The starting design is a 126-residue nanobody modelled against a BNR/Asp-box repeat protein from Bacteroidota.

Starting nanobody: QVQLQESGGGLVQAGGSLRLSCAASERISAGAVMGWFRQGPGKEREFAAAIKWHFGTTYYADSVKGRFTISRDNDKNTVYLQMNSLKPDDTAVYYCAAARLPKPGEYGRADAYDYWGQGTQVTVSS

Target: MSKMIHYGSEMLRINEEKGTIEYSTNGGRIWSSRYTGSSAGEFLDLCPYGDELLAVTTKGIYYSTNGGRTWSSRYTGSSTGEIESLKDNGSELLATTSKGLYYSKNAGRTWSKRS

Predicted complex (target, then binder):
């Protein structure tokens, strides 16, 4: 579970109270709003993955191709249970969920339970 | 539906401590807020403390700040209220509550909470 990440020349973080995204261009000294929309729900985790930035939200998994400025849904299904965090382990995308550990081989589009 | 069960209430002398527990019947959602409210004789329920489940961010009413500590154990689906330096004015039924998708800044409002426990009595004698 990550609250803060390096992303390109910036740092990104989740505002823990509002569930929104902030950025810093000066090493975390000053933070500004990056995304304050609510259509994706509250942000819970951020995970760079290939050319995308993935997020766990209260509504599922969303992705951004522009540094978190806009977000589109990637996965909003319920078969995994509630997704809590994401991790890129180098070969698969792993999700910690209310029903256990799941993995995806297609950037979070479909999920299988890790036995 | 989620059911909440409080425990740990009782009679304690002023200056003493109690630890309340609230076990949830289902896994608490990452976006949830868990709270403690209290209701003294003849009063409306009032906010005491809340915790955002995912990040563990805590909020307190001024009347308990510095004396009460809210915490949670994610693996046990349990929220706690450590109550220190208790005063007779802390006498109340203490209720555990859960809000599934609360709006930011509304954690002190009872009407933001969807689920409530039955309550546990705390009595502080002088």
């Amino acid at each position: 579970m990550s609250k803060m990440i390096h992303y390109g020349s910036e740092m990104l973080r989740i505002n823990e109270e509002k569930g929104t995204i902030e950025y810093s261009t000066n090493g975390g000294r000053i933070w500004s709003s990056r995304y304050t929309g609510s259509s994706a729900g509250e942000f819970l985790d951020l995970c760079p993955y290939g050319d995308e930035l993935l997020a766990v939200t209260t509504k599922g998994i969303y992705y951004s191709t522009n540094g978190g400025r806009t977000w589109s849904s990637r996965y909003t299904g319920s078969s995994t249970g509630e997704i809590e965090s994401l991790k890129d382990n180098g070969s698969e995308l792993l999700a910690t969920t209310s029903k256990g550990l799941y993995y995806s081989k297609n950037a979070g589009r479909t999920w299988s339970k890790r036995s | 539906q989620v059911q909440l069960q409080e425990s740990g209430g009782g009679l304690v002398q002023a200056g003493g401590s109690l630890r309340l527990s609230c076990a949830a019947s289902e896994r608490i959602s990452a976006g949830a807020v868990m709270g403690w409210f209290r209701q003294g004789p003849g009063k409306e329920r009032e906010f005491a403390a809340a915790i955002k489940w995912h990040f563990g961010t805590t909020y307190y009413a001024d009347s308990v700040k510095g004396r009460f500590t809210i915490s949670r154990d994610n693996d046990k689906n349990t929220v706690y209220l450590q109550m220190n330096s208790l005063k007779p004015d802390d006498t109340a039924v203490y209720y555990c509550a859960a809000a599934r998708l609360p709006k930011p800044g509304e954690y002190g409002r009872a009407d933001a909470y969807d689920y409530w426990g039955q309550g546990t009595q705390v009595t502080v004698s002088s």

Every structure and binding outcome here is computed, and none is measured. Residues are numbered sequentially along each chain, not by an antibody scheme.

The nanobody sits mainly on CDR1 and CDR2. In CDR1, R27 and S29 meet the target's acidic E84 and E82. In CDR2, H54 and F55 cover target L44, while K52, T57 and Y59 engage another acidic area, target E16, E17 and E42. Each mutant is made from the best design so far and compared with it, and its mutations are kept only if it does better.

## Mutant 1

What does R27Y+F55Q+Y107N do? R27 forms a salt bridge with target E84, F55 lies against target K3, I14, E16 and L44, and Y107 grazes target E17.

Predicted affinity falls sharply, and no reliable pose emerges. Losing a charge pair and a hydrophobic ring together could explain it.

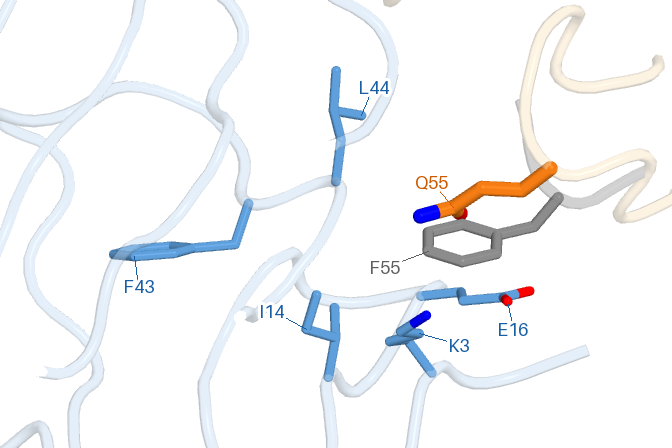
F55Q, with the old side chain gray, the new one orange, and target K3, I14, E16, F43 and L44 blue. Throughout, dashed lines are the polar contacts of just the one model drawn; the text goes by what most predictions agree on, which may be fewer bonds.

## Mutant 2

T57 hydrogen-bonds to target E16, and P102 brushes target E42. How does T57S+P102I fare?

Predicted binding is weaker. Serine keeps the bond to E16, and the binder's A30 backbone replaces S29 in bonding to target E82. The contacts do not explain the loss.

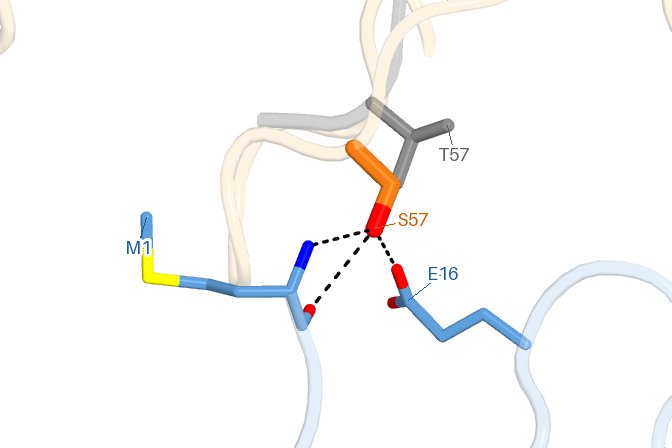
T57S beside target M1 and E16.

## Mutant 3

What follows from R27G+F55M, which replaces the arginine at target E84 and S98 and the ring on target I14 and L44?

A large predicted loss follows, with no dependable placement. Glycine cannot form a salt bridge, and flexible methionine may be a poor substitute for a flat ring.

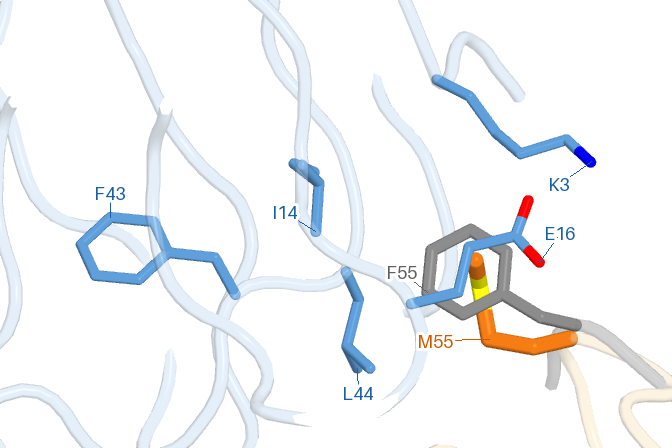
F55M laid onto the earlier design's pose, near target I14, E16 and L44.

## Mutant 4

K52 pairs with target E42 and bonds to the backbone of target E16 and E17, while H54 and F55 cover target L44. What happens with K52R+H54A+F55N?

Predicted affinity decreases greatly, and the pose is uncertain. Arginine preserves the charge, but removing both rings probably leaves the target's hydrophobic patch poorly covered.

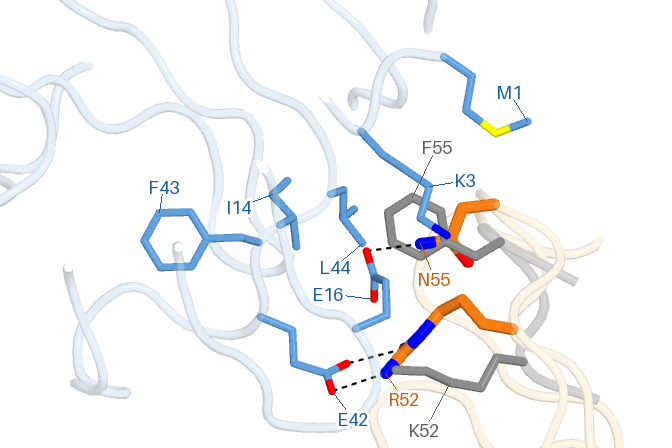
F55N and K52R among target I14, E16, E42 and L44.

## Mutant 5

How does R27F+P102N+P104K compare? R27 reaches target E84 and S98, both prolines skim target E42, and P104 also skims target E17 and K18.

The result is a predicted loss. F27 still rests on S98 but forms no salt bridge, and K52 loses its bonds to the target backbone. A new salt bridge from binder R100 to target E82 apparently fails to compensate.

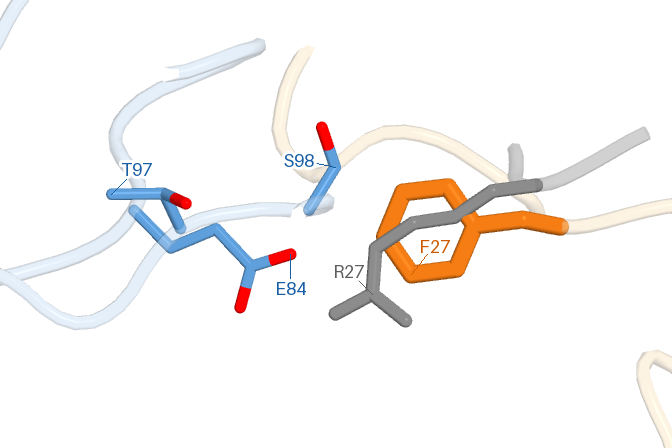
R27F near target E84, T97 and S98.

## Mutant 6

R27 pairs with target E84, H54 touches target M1 and bonds to the backbone of target L44, and Y59 leans on target E17. What is the effect of R27A+H54N+Y59R?

Predicted binding is much weaker, without a trustworthy pose. Arginine at 59 might suit a glutamate, but probably cannot offset removing the R27 charge and the H54 ring.

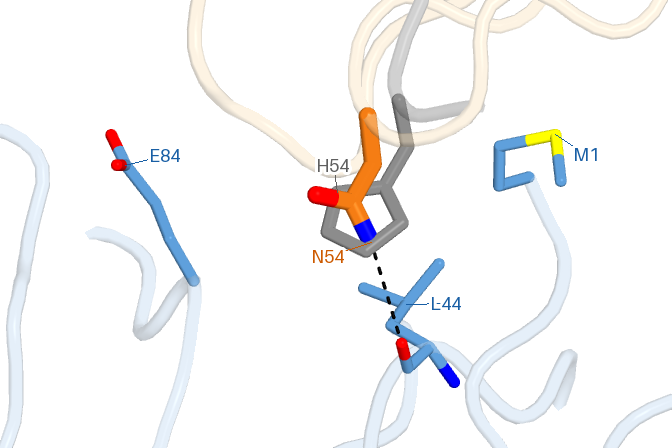
H54N with target M1, L44 and E84.

## Mutant 7

What about F55V+L101R, where F55 spreads over target I14 and L44 and L101 only grazes target T58?

Predicted affinity falls steeply, and no clear pose forms. Valine is hydrophobic but may be too short to fill the ring's place, and the new arginine could also contribute.

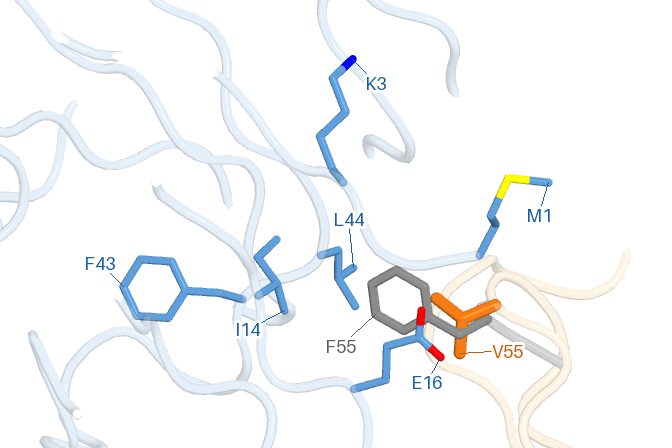
F55V facing target I14, E16, F43 and L44.

## Mutant 8

A30 lies loosely by target L44, E82 and E84, K52 pairs with target E42, and H54 bonds to the target's L44 backbone. Where does A30N+K52R+H54Y lead?

It leads to a large predicted loss and an unresolved pose. The larger side chains at 52 and 54 may disturb closely fitted backbone hydrogen bonds, though no mutation is isolated.

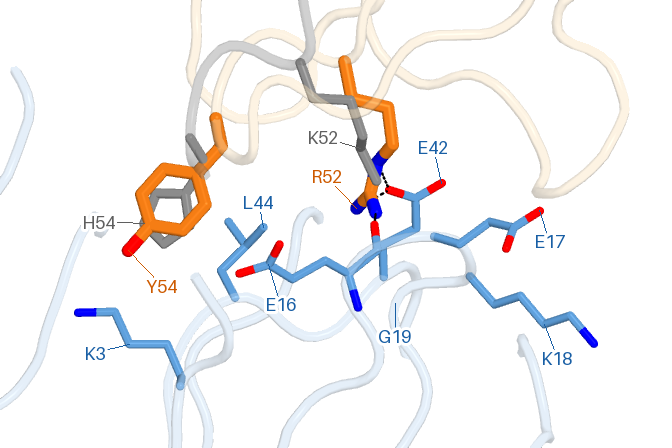
K52R and H54Y near target E16, E17, E42 and L44.

## Mutant 9

What does A30N+P104Y do? A30 makes only faint contact with target L44, E82 and E84, as P104 does with target E17, K18 and E42.

Predicted affinity rises sharply, making this the best design so far, and both mutations carry forward. N30 nestles against target L44, T58 and E82, bonds to E82 through its own backbone, and bonds to the backbone of target I83. Y104 lies on E17 and K18 and hydrogen-bonds to E17.

R27 adds a salt bridge to E82, while S29 loses its bond there and F55 leaves target K3. Filling loosely occupied spots probably explains the gain, which cannot be assigned to either mutation alone.

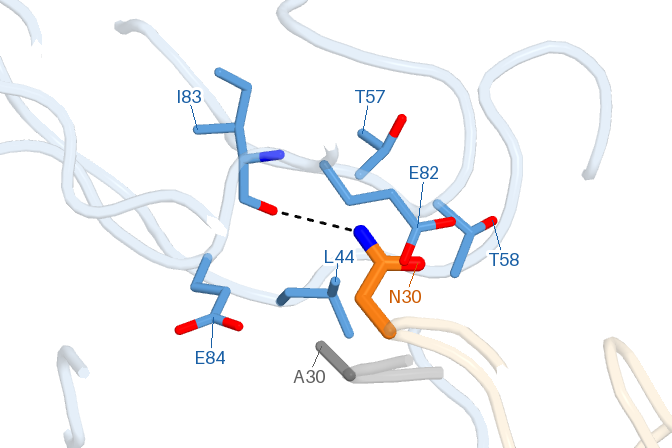
A30N among target L44, T58, E82, I83 and E84.

## Mutant 10

S29 now brushes target E82, G31 brushes target T58, and Y104 holds target E17 and K18. How does S29Q+G31S+Y104R fare?

Predicted binding is far weaker, with no reliable placement. Arginine may not reproduce the ring's packing and could be repelled by K18, or the larger CDR1 residues may crowd their loop.

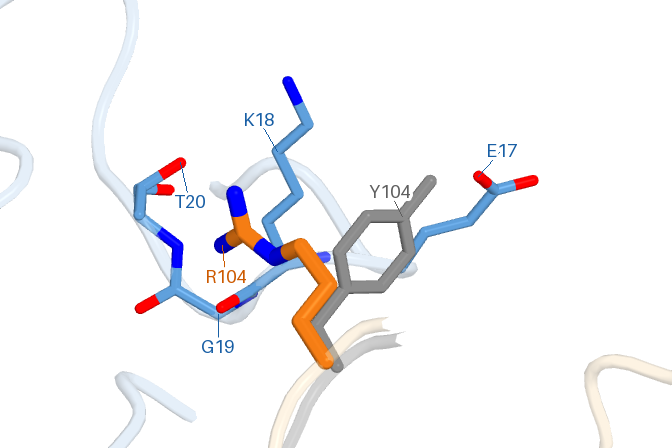
Y104R laid onto the earlier design's pose, beside target E17, K18, G19 and T20.

## Mutant 11

What comes of H54Y+P102G+K103R? H54 contacts target M1 and L44, P102 grazes target E42, and K103 has no steady partner.

Predicted affinity decreases. Y54 stays on L44 but bonds to the backbone of target E84 instead of L44, while G102 and R103 only skim E42. The displaced bond or a more flexible CDR3 may be responsible.

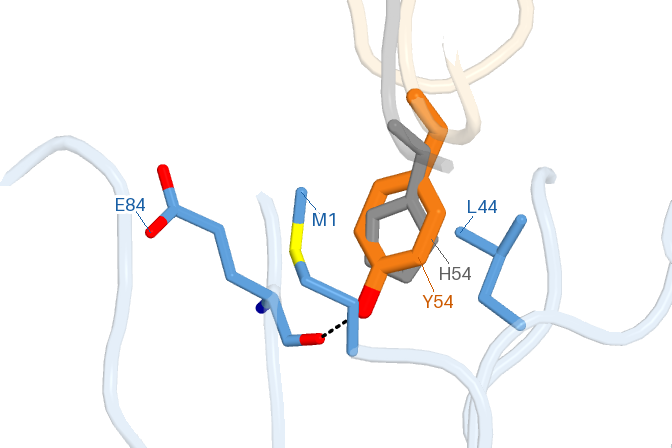
H54Y beside target M1, L44 and E84.

## Mutant 12

In the best design so far, T57 lightly touches target E16 and E17, Y59 grazes E17, and Y104 bonds to E17 and lies on target K18. What does T57V+Y59F+Y104W change?

It brings a predicted gain, and all three mutations join the best design so far. V57 settles against E16 and E17, and F59 against E17. W104 rests on K18 and bonds to the E17 backbone. Glutamate and lysine have nonpolar carbon stems, which may suit these more hydrophobic side chains.

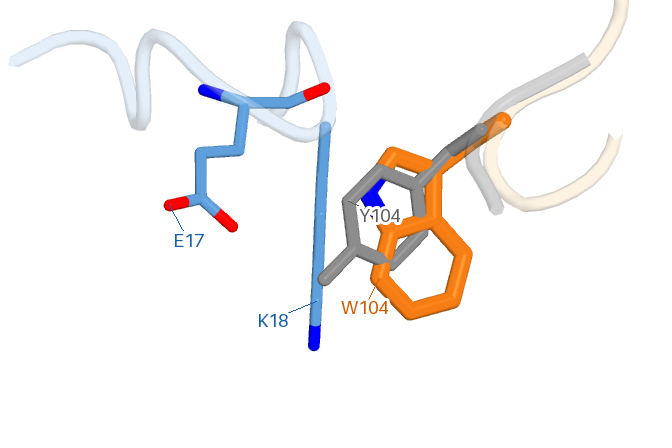
Y104W with target E17 and K18.

## Mutant 13

How does G31L+W104A compare, given that G31 skims target T58 and W104 engages target E17 and K18?

Predicted affinity falls a long way. L31 reaches target L44 and E82, and A104 and Y107 contact target E42, but R27 loses E82 and N30 loses L44. Leucine may displace its neighbours, compounding the removal of the tryptophan ring.

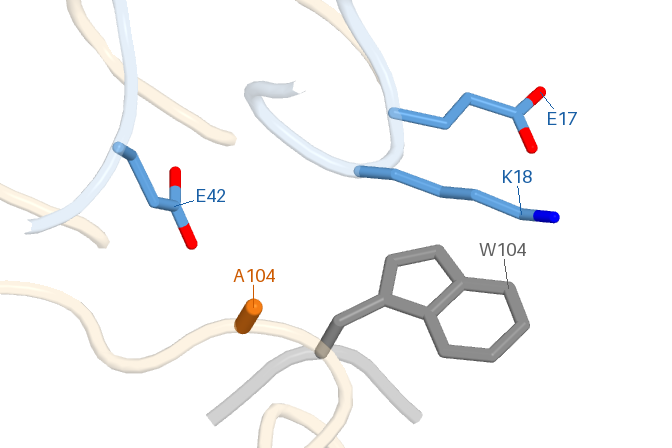
W104A near target E17, K18 and E42.

## Mutant 14

S29 sits lightly by target E82, and H54 both covers target L44 and bonds to its backbone. What happens with S29Y+H54Y?

The predicted loss is large. Y29 presses on E82 while R27 and N30 lose their packing there, and Y54 scarcely reaches L44. Bulk at 29 seems to compete with existing contacts, and tyrosine again fails to reproduce the histidine's bond.

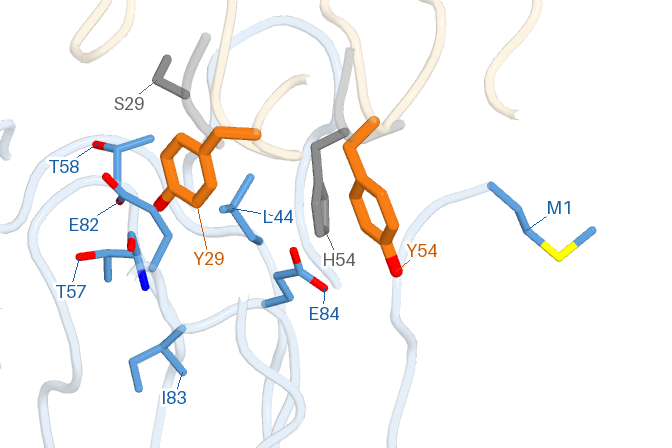
H54Y and S29Y among target M1, L44, E82 and E84.

## Mutant 15

What is the effect of R27H+L101Q+Y107F? R27 forms salt bridges with target E82 and E84, L101 rests on target T58, and Y107 brushes target E17 and E42.

Predicted binding is weaker. H27 offers only a hydrogen bond to E82, Q101 and F107 find no steady partner, and W104 loses its bond to E17. Histidine, shorter and mostly neutral, probably serves the glutamate pair less well.

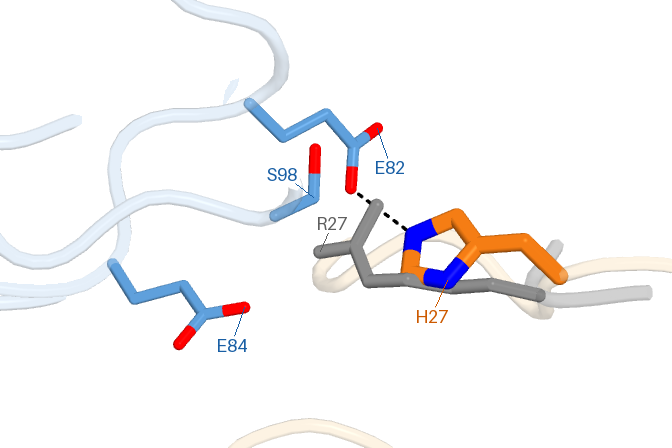
R27H facing target E82, E84 and S98.

## Mutant 16

F55 now fits against target M1, S2, I14, E16 and L44, while Y107 skims target E17 and E42. Where does F55Y+Y107P lead?

Predicted affinity decreases sharply, and the pose cannot be trusted. The added hydroxyl may not fit the patch, or proline may distort CDR3.

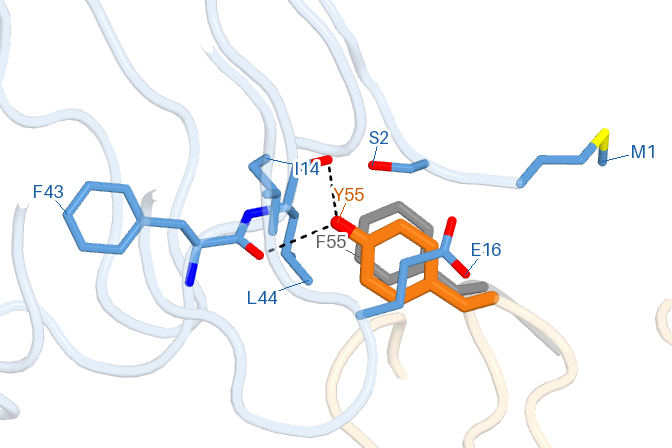
F55Y among target M1, S2, I14, E16 and L44.

## Mutant 17

What follows from N30I+F55G+Y107F? N30 bonds to target E82 and I83, F55 covers target I14 and L44, and Y107 grazes target E17 and E42.

Predicted binding is much weaker. I30 keeps the packing but lacks the bond to I83, and G55 and F107 make no lasting contact. H54 and W104 also lose their bonds to the target backbone. Emptying the F55 site is a likely contributor.

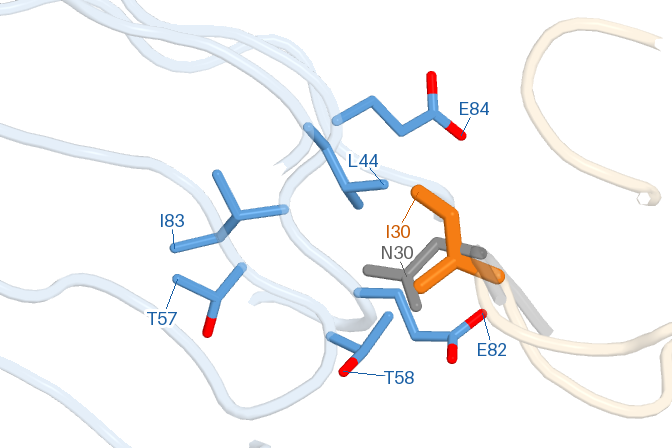
N30I near target L44, T58, E82, I83 and E84.

## Mutant 18

S29 has only a glancing contact with target E82, as does Y107 with target E17 and E42. How does S29L+Y107N fare?

It gives a large predicted loss. L29 lies on E82, but R27 loses its salt bridge there, N30 leaves target L44, and N107 has no steady contact. Bulk at 29 may again unsettle CDR1, and Y107 may help shape CDR3.

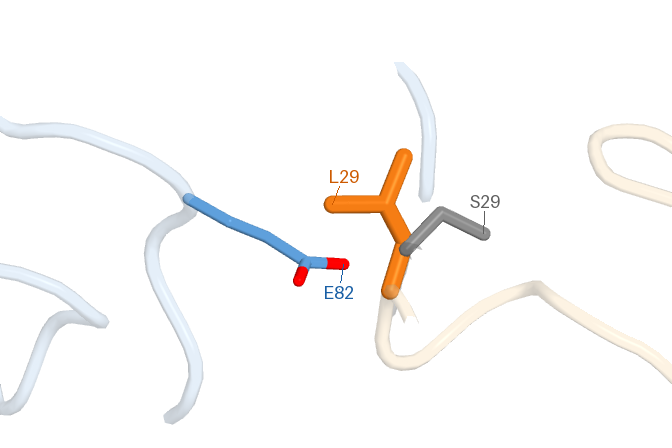
S29L beside target E82.

## What the target favors

The best design overall is mutant 12, which carries A30N+T57V+Y59F+P104W relative to the start. Its predicted binding is far stronger, and its interface is modelled with confidence.

Final sequence: QVQLQESGGGLVQAGGSLRLSCAASERISNGAVMGWFRQGPGKEREFAAAIKWHFGVTFYADSVKGRFTISRDNDKNTVYLQMNSLKPDDTAVYYCAAARLPKWGEYGRADAYDYWGQGTQVTVSS

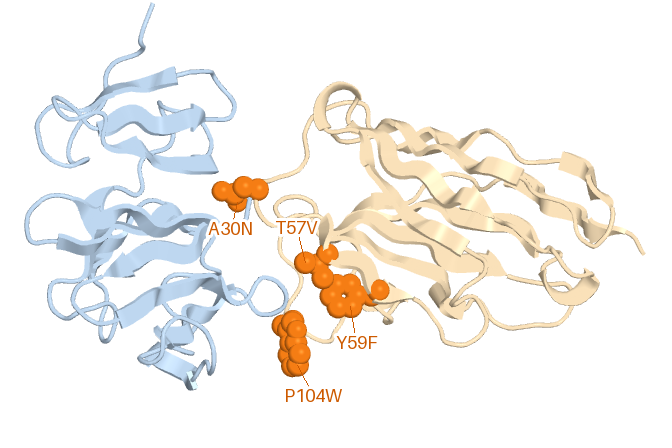
The whole final complex, with the target pale blue, the binder pale orange, and side chains that differ from the start as orange spheres.

In CDR1, the predictions favor a long, positive R27 spanning target E82 and E84, and a compact, polar N30 that bonds to the target's I83 backbone. In CDR2, they favor positive K52 at target E42 and the nearby backbone, H54 bonding to the backbone of target L44, and the hydrophobic F55 ring over target I14 and L44. Nonpolar V57 and F59 suit target E16 and E17. In CDR3, L101 rests on target T58, and position 104 favors an aromatic hydrogen-bond donor against target E17 and K18.

The predictions argue against replacing R27, K52, H54 or F55, enlarging S29 or G31, or removing the ring at 104. Every mutant that alters L101, P102 or Y107 also loses predicted affinity, although P102 and Y107 hardly contact the target. Because the mutations always come in combination, these preferences are inferred from patterns across the mutants.